Designing a minibinder against a bacterial DUF4157 protein

The target is a bacterial DUF4157 domain-containing protein, possibly just one domain of it. Its binding site is largely helical, with hydrophobic side chains bordered by loops and charged residues.

Target sequence: MTGAVPAALVASLLSVVHGYTGYPVPIDPPAVVLLPHAQLEAMACTHPCAVMGFAEPDGTIALDDTLRIGVDPAETSILVHELTHFLQRAAAHGAAATDCAAWLEREREAYDVQYRWLRDTAPNMREFSIRLARLGTHPMIPPCRPGQAAPADAPGIAPG

Starting binder, 78 residues: DDDDDRDRRAAIRAAIRFLRRALTYYLQRARVDGDEEARRVLRSILRRAFELAREAFRSGEIDEETFERIRAVLAAFE

All structures and binding outcomes here are computed predictions, not measurements. Initially, binder helix 1 runs from target Asn124, past Leu132 and Gly136, to the loop at Pro48, while helices 2 and 3 help surround target Phe128. Each trial changes the incumbent, the best binder so far.

1. Binder Phe18, in helix 1, touches target Leu67, Ala74, Glu75, Ile78, Gly136 and Thr137. Would F18L be an affinity-maturing change? Result: Yes, predicted affinity rises, and this becomes the incumbent. Leu18 meets target Met52, Ala74, Gly136 and Thr137. A smaller, branched hydrophobic side chain may fit this pocket better than a rigid ring.

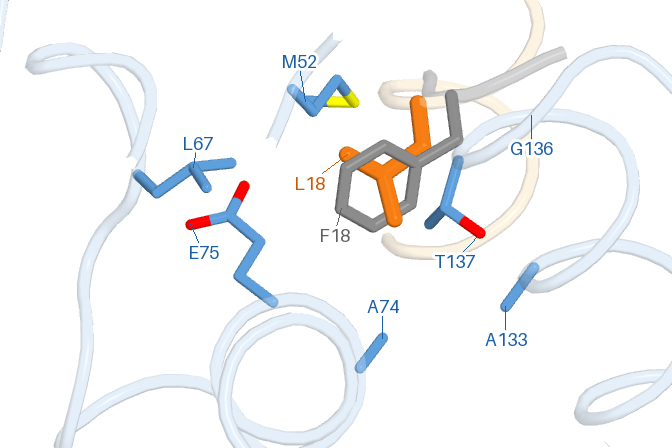
F18L near target Met52, Ala74 and Thr137, with the old side chain gray, the new one orange and target residues blue. The close-ups each come from a single predicted structure, whose polar contacts are dashed; the text goes by what most predictions agree on, which may be fewer bonds.

2. Binder Arg17 forms a salt bridge with target Glu75, Leu18 occupies its pocket, Glu37 has no steady partner, and Ile62 touches target Phe128. What verdict would you give R17I+L18D+E37Y+I62V? Result: Strongly unfavourable; predicted binding plunges, and the incumbent stays. No reliable bound arrangement emerges. Burying aspartate and removing a salt bridge are plausible causes, though neither is tested alone.

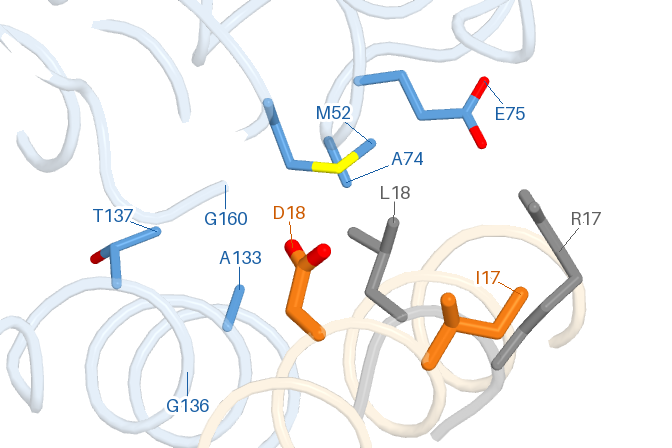
L18D and R17I with target Met52, Ala74 and Glu75.

3. Binder Tyr25, in helix 1, rests against target Cys49 and Ala50. Does Y25F leave binding intact? Result: Yes, modelled binding is essentially untouched, and the change is not kept. Phe25 retains both contacts and adds target Pro48, suggesting that the ring matters more than the hydroxyl.

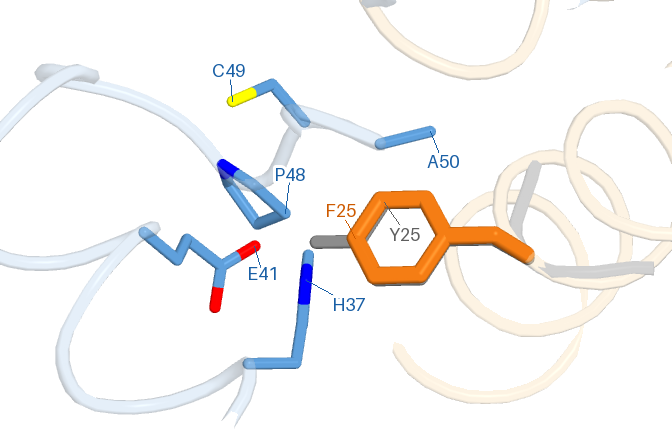
Y25F beside target Pro48, Cys49 and Ala50.

4. Binder Arg8 lies against like-charged target Arg126, Tyr25 meets target Cys49 and Ala50, and binder Ala49 grazes target Leu132 and Leu135. How does R8I+Y25F+A49G alter recognition of the target? Result: Predicted recognition is about the same, so the incumbent stands. Ile8 touches Arg126 without repulsion, Phe25 adds target Pro48, and Gly49 grazes Leu135. Binder Ile45 gains a contact while Leu19, Val41 and Ala53 lose contacts, so the effects may cancel.

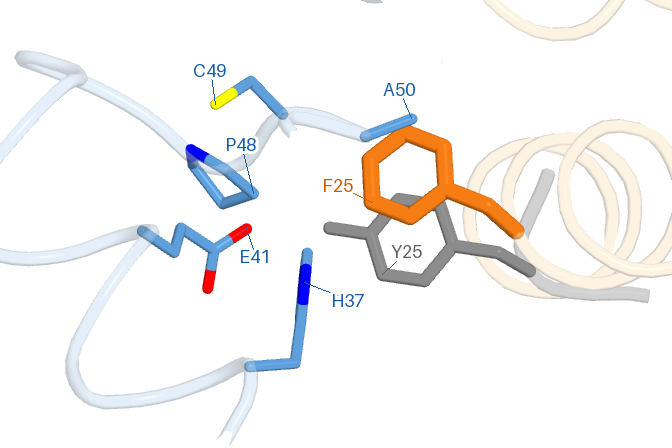
Y25F with target Glu41, Pro48, Cys49 and Ala50.

5. Binder Leu19, in helix 1, nestles against target Leu132 and Leu135. Would L19Y mature affinity? Result: No, it erodes predicted affinity and is dropped. The binder's placement becomes uncertain; perhaps tyrosine is too bulky or polar for this space.

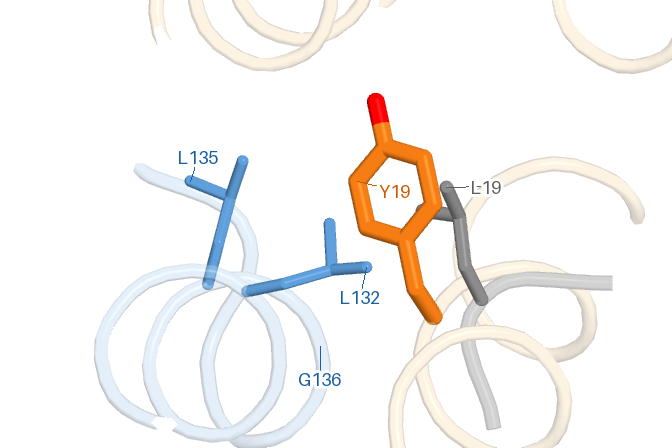
L19Y near target Leu132, Leu135 and Gly136.

6. Binder Arg8 touches target Arg126, while binder Ala14 and Ile16 graze target Asp72 and Leu132, respectively. In helix 2, binder Leu52 meets target Phe128 and Arg131. What is your verdict on R8I+A14G+I16L+L52A? Result: Favourable; computed binding goes up, and all four changes are kept. Ile8 and Ala52 retain those partners, Gly14 has no steady contact, and Leu16 settles against Leu132. Binder Ala15, Leu18 and Tyr26 gain contacts, while Asp7 and Leu19 lose some. Reduced repulsion and reseated helices may help, but no single change can be credited.

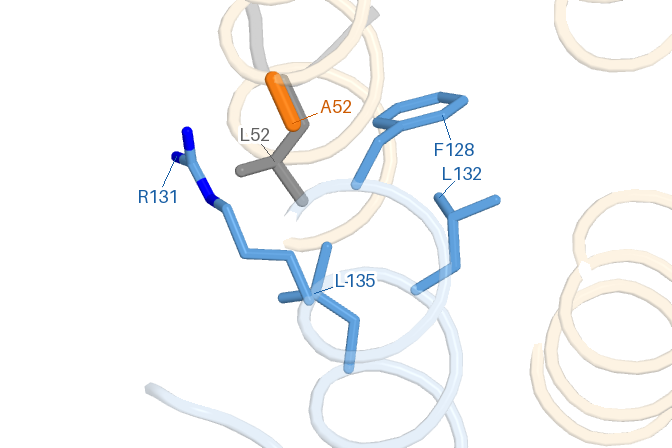
L52A beside target Phe128, Arg131 and Leu132.

7. Binder Tyr26, in helix 1, contacts target Ala50 and Pro139. Does Y26H leave binding intact? Result: No, it impairs predicted binding, and the incumbent remains. His26 only brushes target Pro139 and Met140, so the smaller ring seems to give up useful packing in this design.

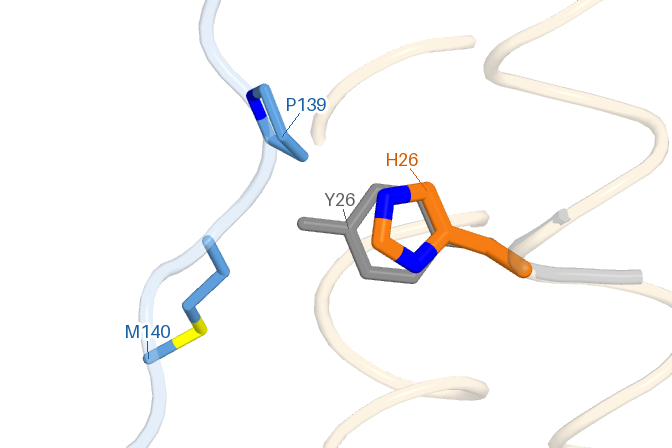
Y26H near target Pro139 and Met140, with the old binder laid onto the new pose.

8. Binder Arg48, in helix 2, leans on target Leu135. How does R48L alter recognition? Result: Modelled recognition is essentially unchanged, and Arg48 stays. Leu48 makes the same contact, which probably depends on hydrocarbon surface more than charge.

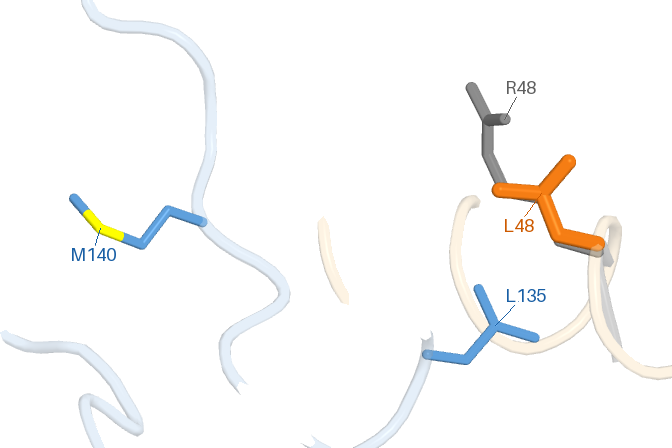
R48L beside target Leu135 and Met140.

9. Binder Leu19 now rests against target Leu135 alone. Would L19Y mature affinity in this incumbent? Result: No, predicted affinity falls sharply, and Leu19 stays. Again the complex has no dependable arrangement, consistent with little room for a large ring here.

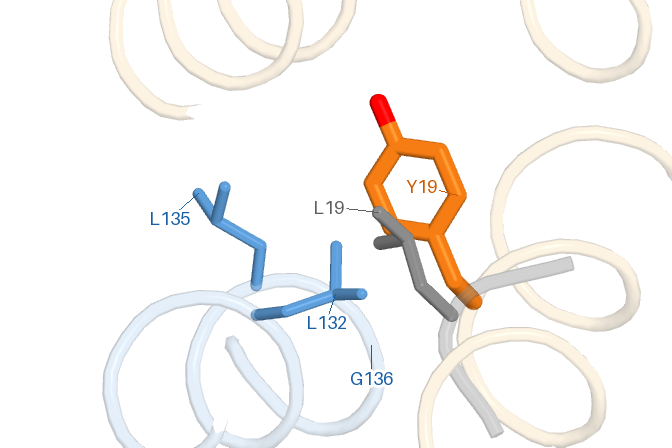
L19Y with target Leu132, Leu135 and Gly136.

10. In binder helix 1, Asp4 has no steady partner and Ala22 touches target Gly136. Binder Tyr25 lies on target Cys49 and Ala50, hydrogen-bonding to target Glu41 and the Cys49 backbone. What verdict would you give D4E+A22R+Y25F? Result: Favourable; expected binding rises, giving a new incumbent. Glu4 forms a salt bridge with target Arg126, Arg22 hydrogen-bonds to the backbone of target Leu135 and His138, and Phe25 trades hydrogen bonds for contact with target Pro48. Since Y25F alone was neutral earlier, the longer reach of Glu4, Arg22 or both may explain the gain.

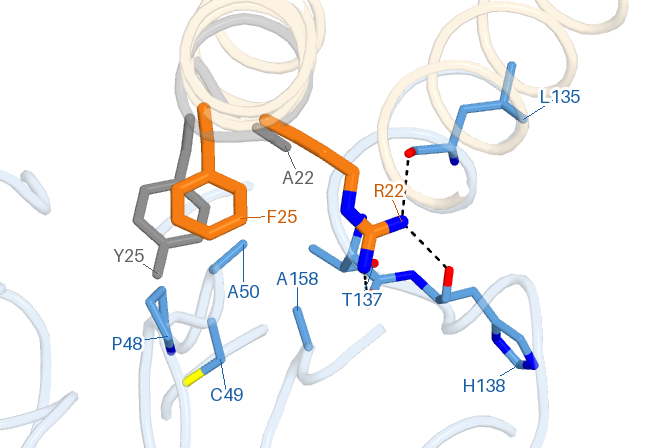
Y25F and A22R with target Pro48, Ala50, Leu135 and His138.

11. Binder Ala15 sits against target Leu132 and Ala133, binder Arg29 grazes target Pro48, and binder Glu37 touches target Ile141. Does A15L+R29L+E37Y leave binding intact? Result: No, predicted binding is severely impaired, and the set is discarded. Leu15 adds target Ala74 and Ser129, Leu29 has no steady partner, and Tyr37 meets target Pro142. Binder Asp7 and Ile8 lose target Asn124. Leu15 may wedge the helix away despite its added contacts, though it is not tested alone.

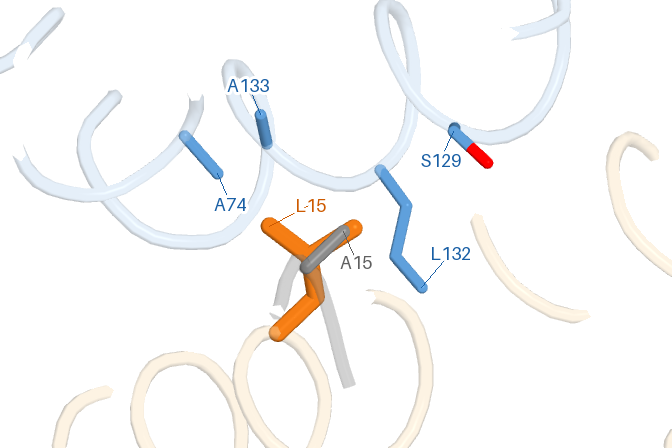
A15L among target Ala74, Ser129, Leu132 and Ala133.

12. Binder Arg22 touches target Gly136 and bonds to the backbone of Leu135 and His138. How does R22P alter recognition? Result: Predicted recognition worsens, so Arg22 stays. Pro22 merely skims target Ala50 and Gly136, and other helix 1 contacts shift. Proline cannot donate those hydrogen bonds and probably distorts the helix.

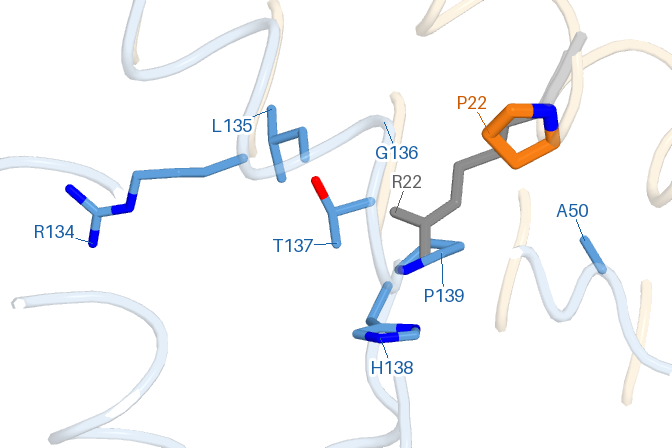
R22P near target Ala50, Leu135, Gly136 and His138.

13. Binder Arg21 touches target Met52 and hydrogen-bonds to Thr66, binder Arg22 holds the target backbone, and binder Ile70 meets target Phe128. Would R21D+R22K+I70E mature affinity? Result: No, computed affinity erodes greatly, and the incumbent stands. Asp21 loses steady contact, Lys22 keeps only target Gly136, and Glu70 puts a charge against Phe128. Lost hydrogen bonds and a poorer hydrophobic match could both contribute.

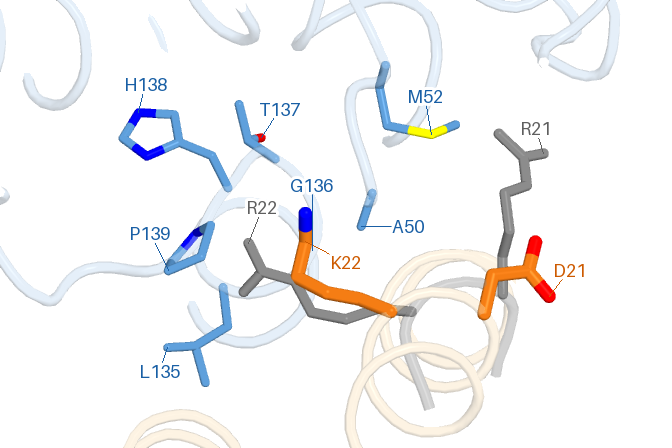
R22K and R21D with target Met52, Leu135, Gly136 and His138.

14. Binder Tyr26 now hydrogen-bonds to the backbone of Gly160, the last target residue shown. What is your verdict on Y26H here? Result: Favourable; predicted binding goes up, and this becomes the incumbent. His26 and binder Val41 rest against Gly160, while binder Arg22 bonds to its backbone and touches target Pro159. Unlike in trial 7, tyrosine has no packing with target Ala50 or Pro139 to lose, and a smaller ring may let the target's tail approach.

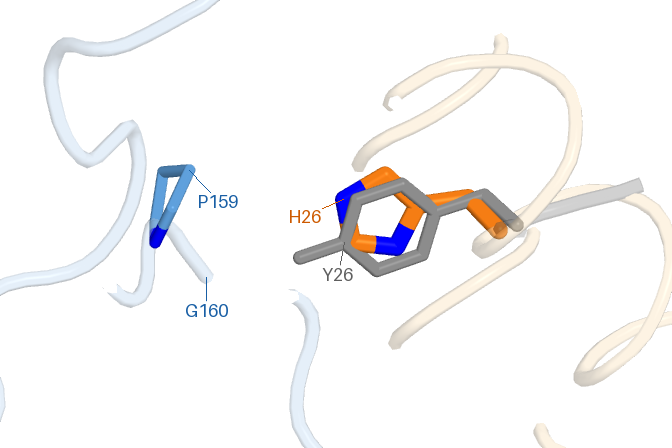
Y26H beside target Pro159 and Gly160.

15. Binder Ile45, in helix 2, touches target Met140. Does I45L leave binding intact? Result: Yes, expected binding hardly moves, and Ile45 stays. Leu45 keeps Met140 and adds target Leu135, but either hydrophobic shape appears adequate.

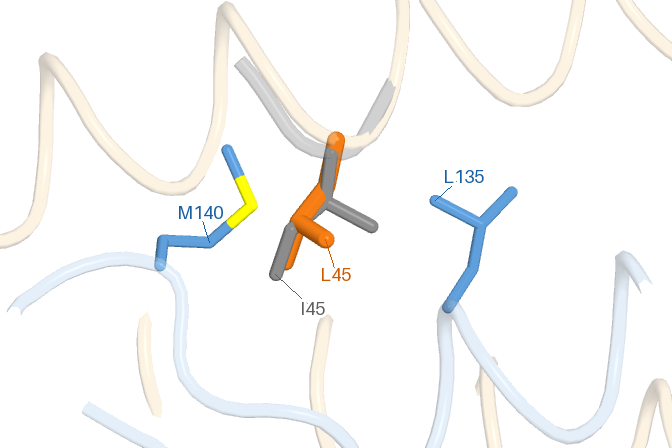
I45L with target Leu135 and Met140.

16. Binder Ala11 grazes target Asn124, Met125 and Ser129; binder Val41 contacts target Met140, Ile141 and Gly160; and binder Ala49 brushes target Leu135. How does A11L+V41I+A49G alter recognition? Result: Modelled recognition worsens, and the set is dropped. Leu11 reaches target Pro73, Ala122 and Met125, Ile41 loses Met140, and Gly49 still brushes Leu135. Binder Arg17 and Arg21 also lose packing. Added bulk may shift the binder, or glycine may loosen helix 2.

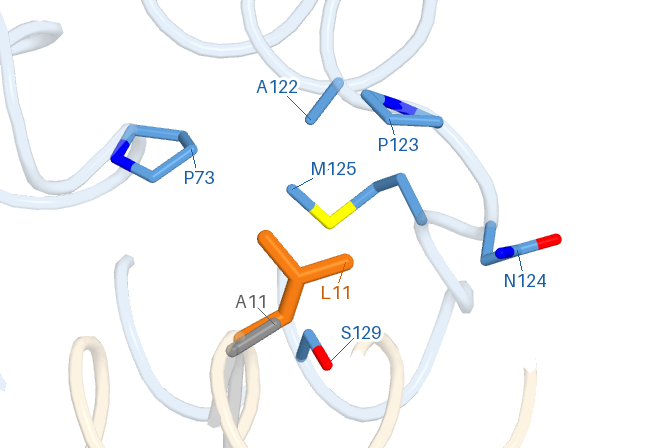
A11L near target Pro73, Ala122 and Met125.

17. Glu61, in a binder loop, lies against target Glu127 and Phe128 and hydrogen-bonds to their backbone. Would E61A mature affinity? Result: No, predicted affinity stays about flat, and the incumbent remains. Ala61 has no steady partner, so the contacts do not explain this tolerance.

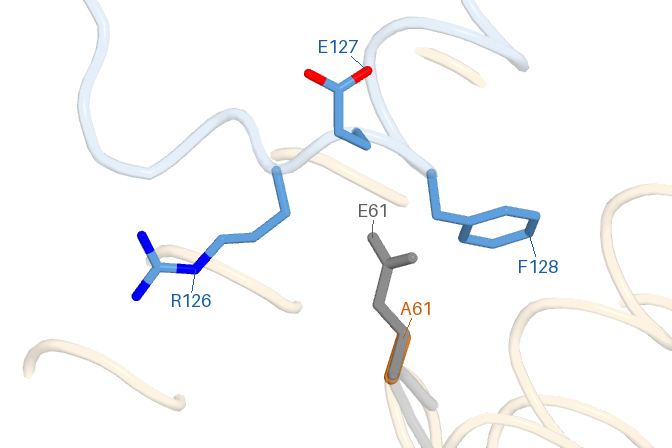
E61A beside target Arg126, Glu127 and Phe128.

The best design comes from trial 14. It carries D4E+R8I+A14G+I16L+F18L+A22R+Y25F+Y26H+L52A and is predicted to bind far better than the start, with a confidently modelled interface.

Final sequence: DDDEDRDIRAAIRGALRLLRRRLTFHLQRARVDGDEEARRVLRSILRRAFEAAREAFRSGEIDEETFERIRAVLAAFE

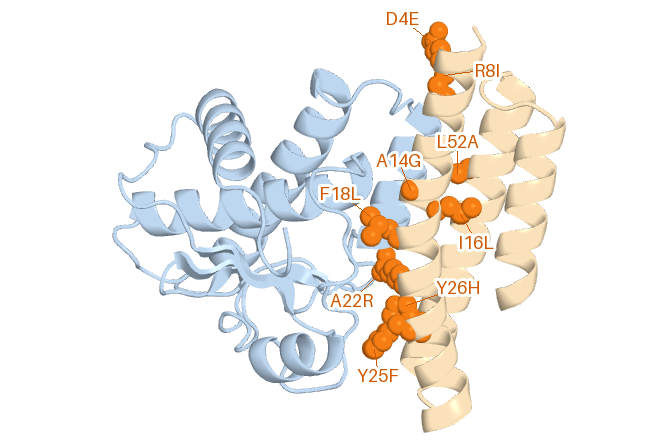
The whole final complex, with the target pale blue, the binder pale orange and side chains that differ from the start as orange spheres.

The predictions favour an interface carried mainly by binder helix 1, with hydrophobic side chains sized to fit. Leu18 suits the pocket at target Met52, Ala74 and Ile78. Binder Leu19 lies against target Leu135, binder position 15 probably needs to stay small, and either phenylalanine or tyrosine serves at 25. Binder Ile12, Ile62, Ile70 and the alanines at 52, 53 and 56 surround target Phe128.

They also favour long polar side chains around this core: binder Arg17 for target Glu75, Arg21 for target Asp64 and Thr66, Arg22 for the target backbone, and Glu4 for target Arg126. Most of that evidence comes from combined changes. Binder His26 helps only in the design where position 26 already meets the target's tail, while positions 45, 48 and 61 tolerate the changes tried.

In the binder, the predictions argue against tyrosine at 19 and proline at 22. Less certainly, because these came in sets, they discourage acidic residues at 18, 21 and 70 and extra bulk at 11 and 15.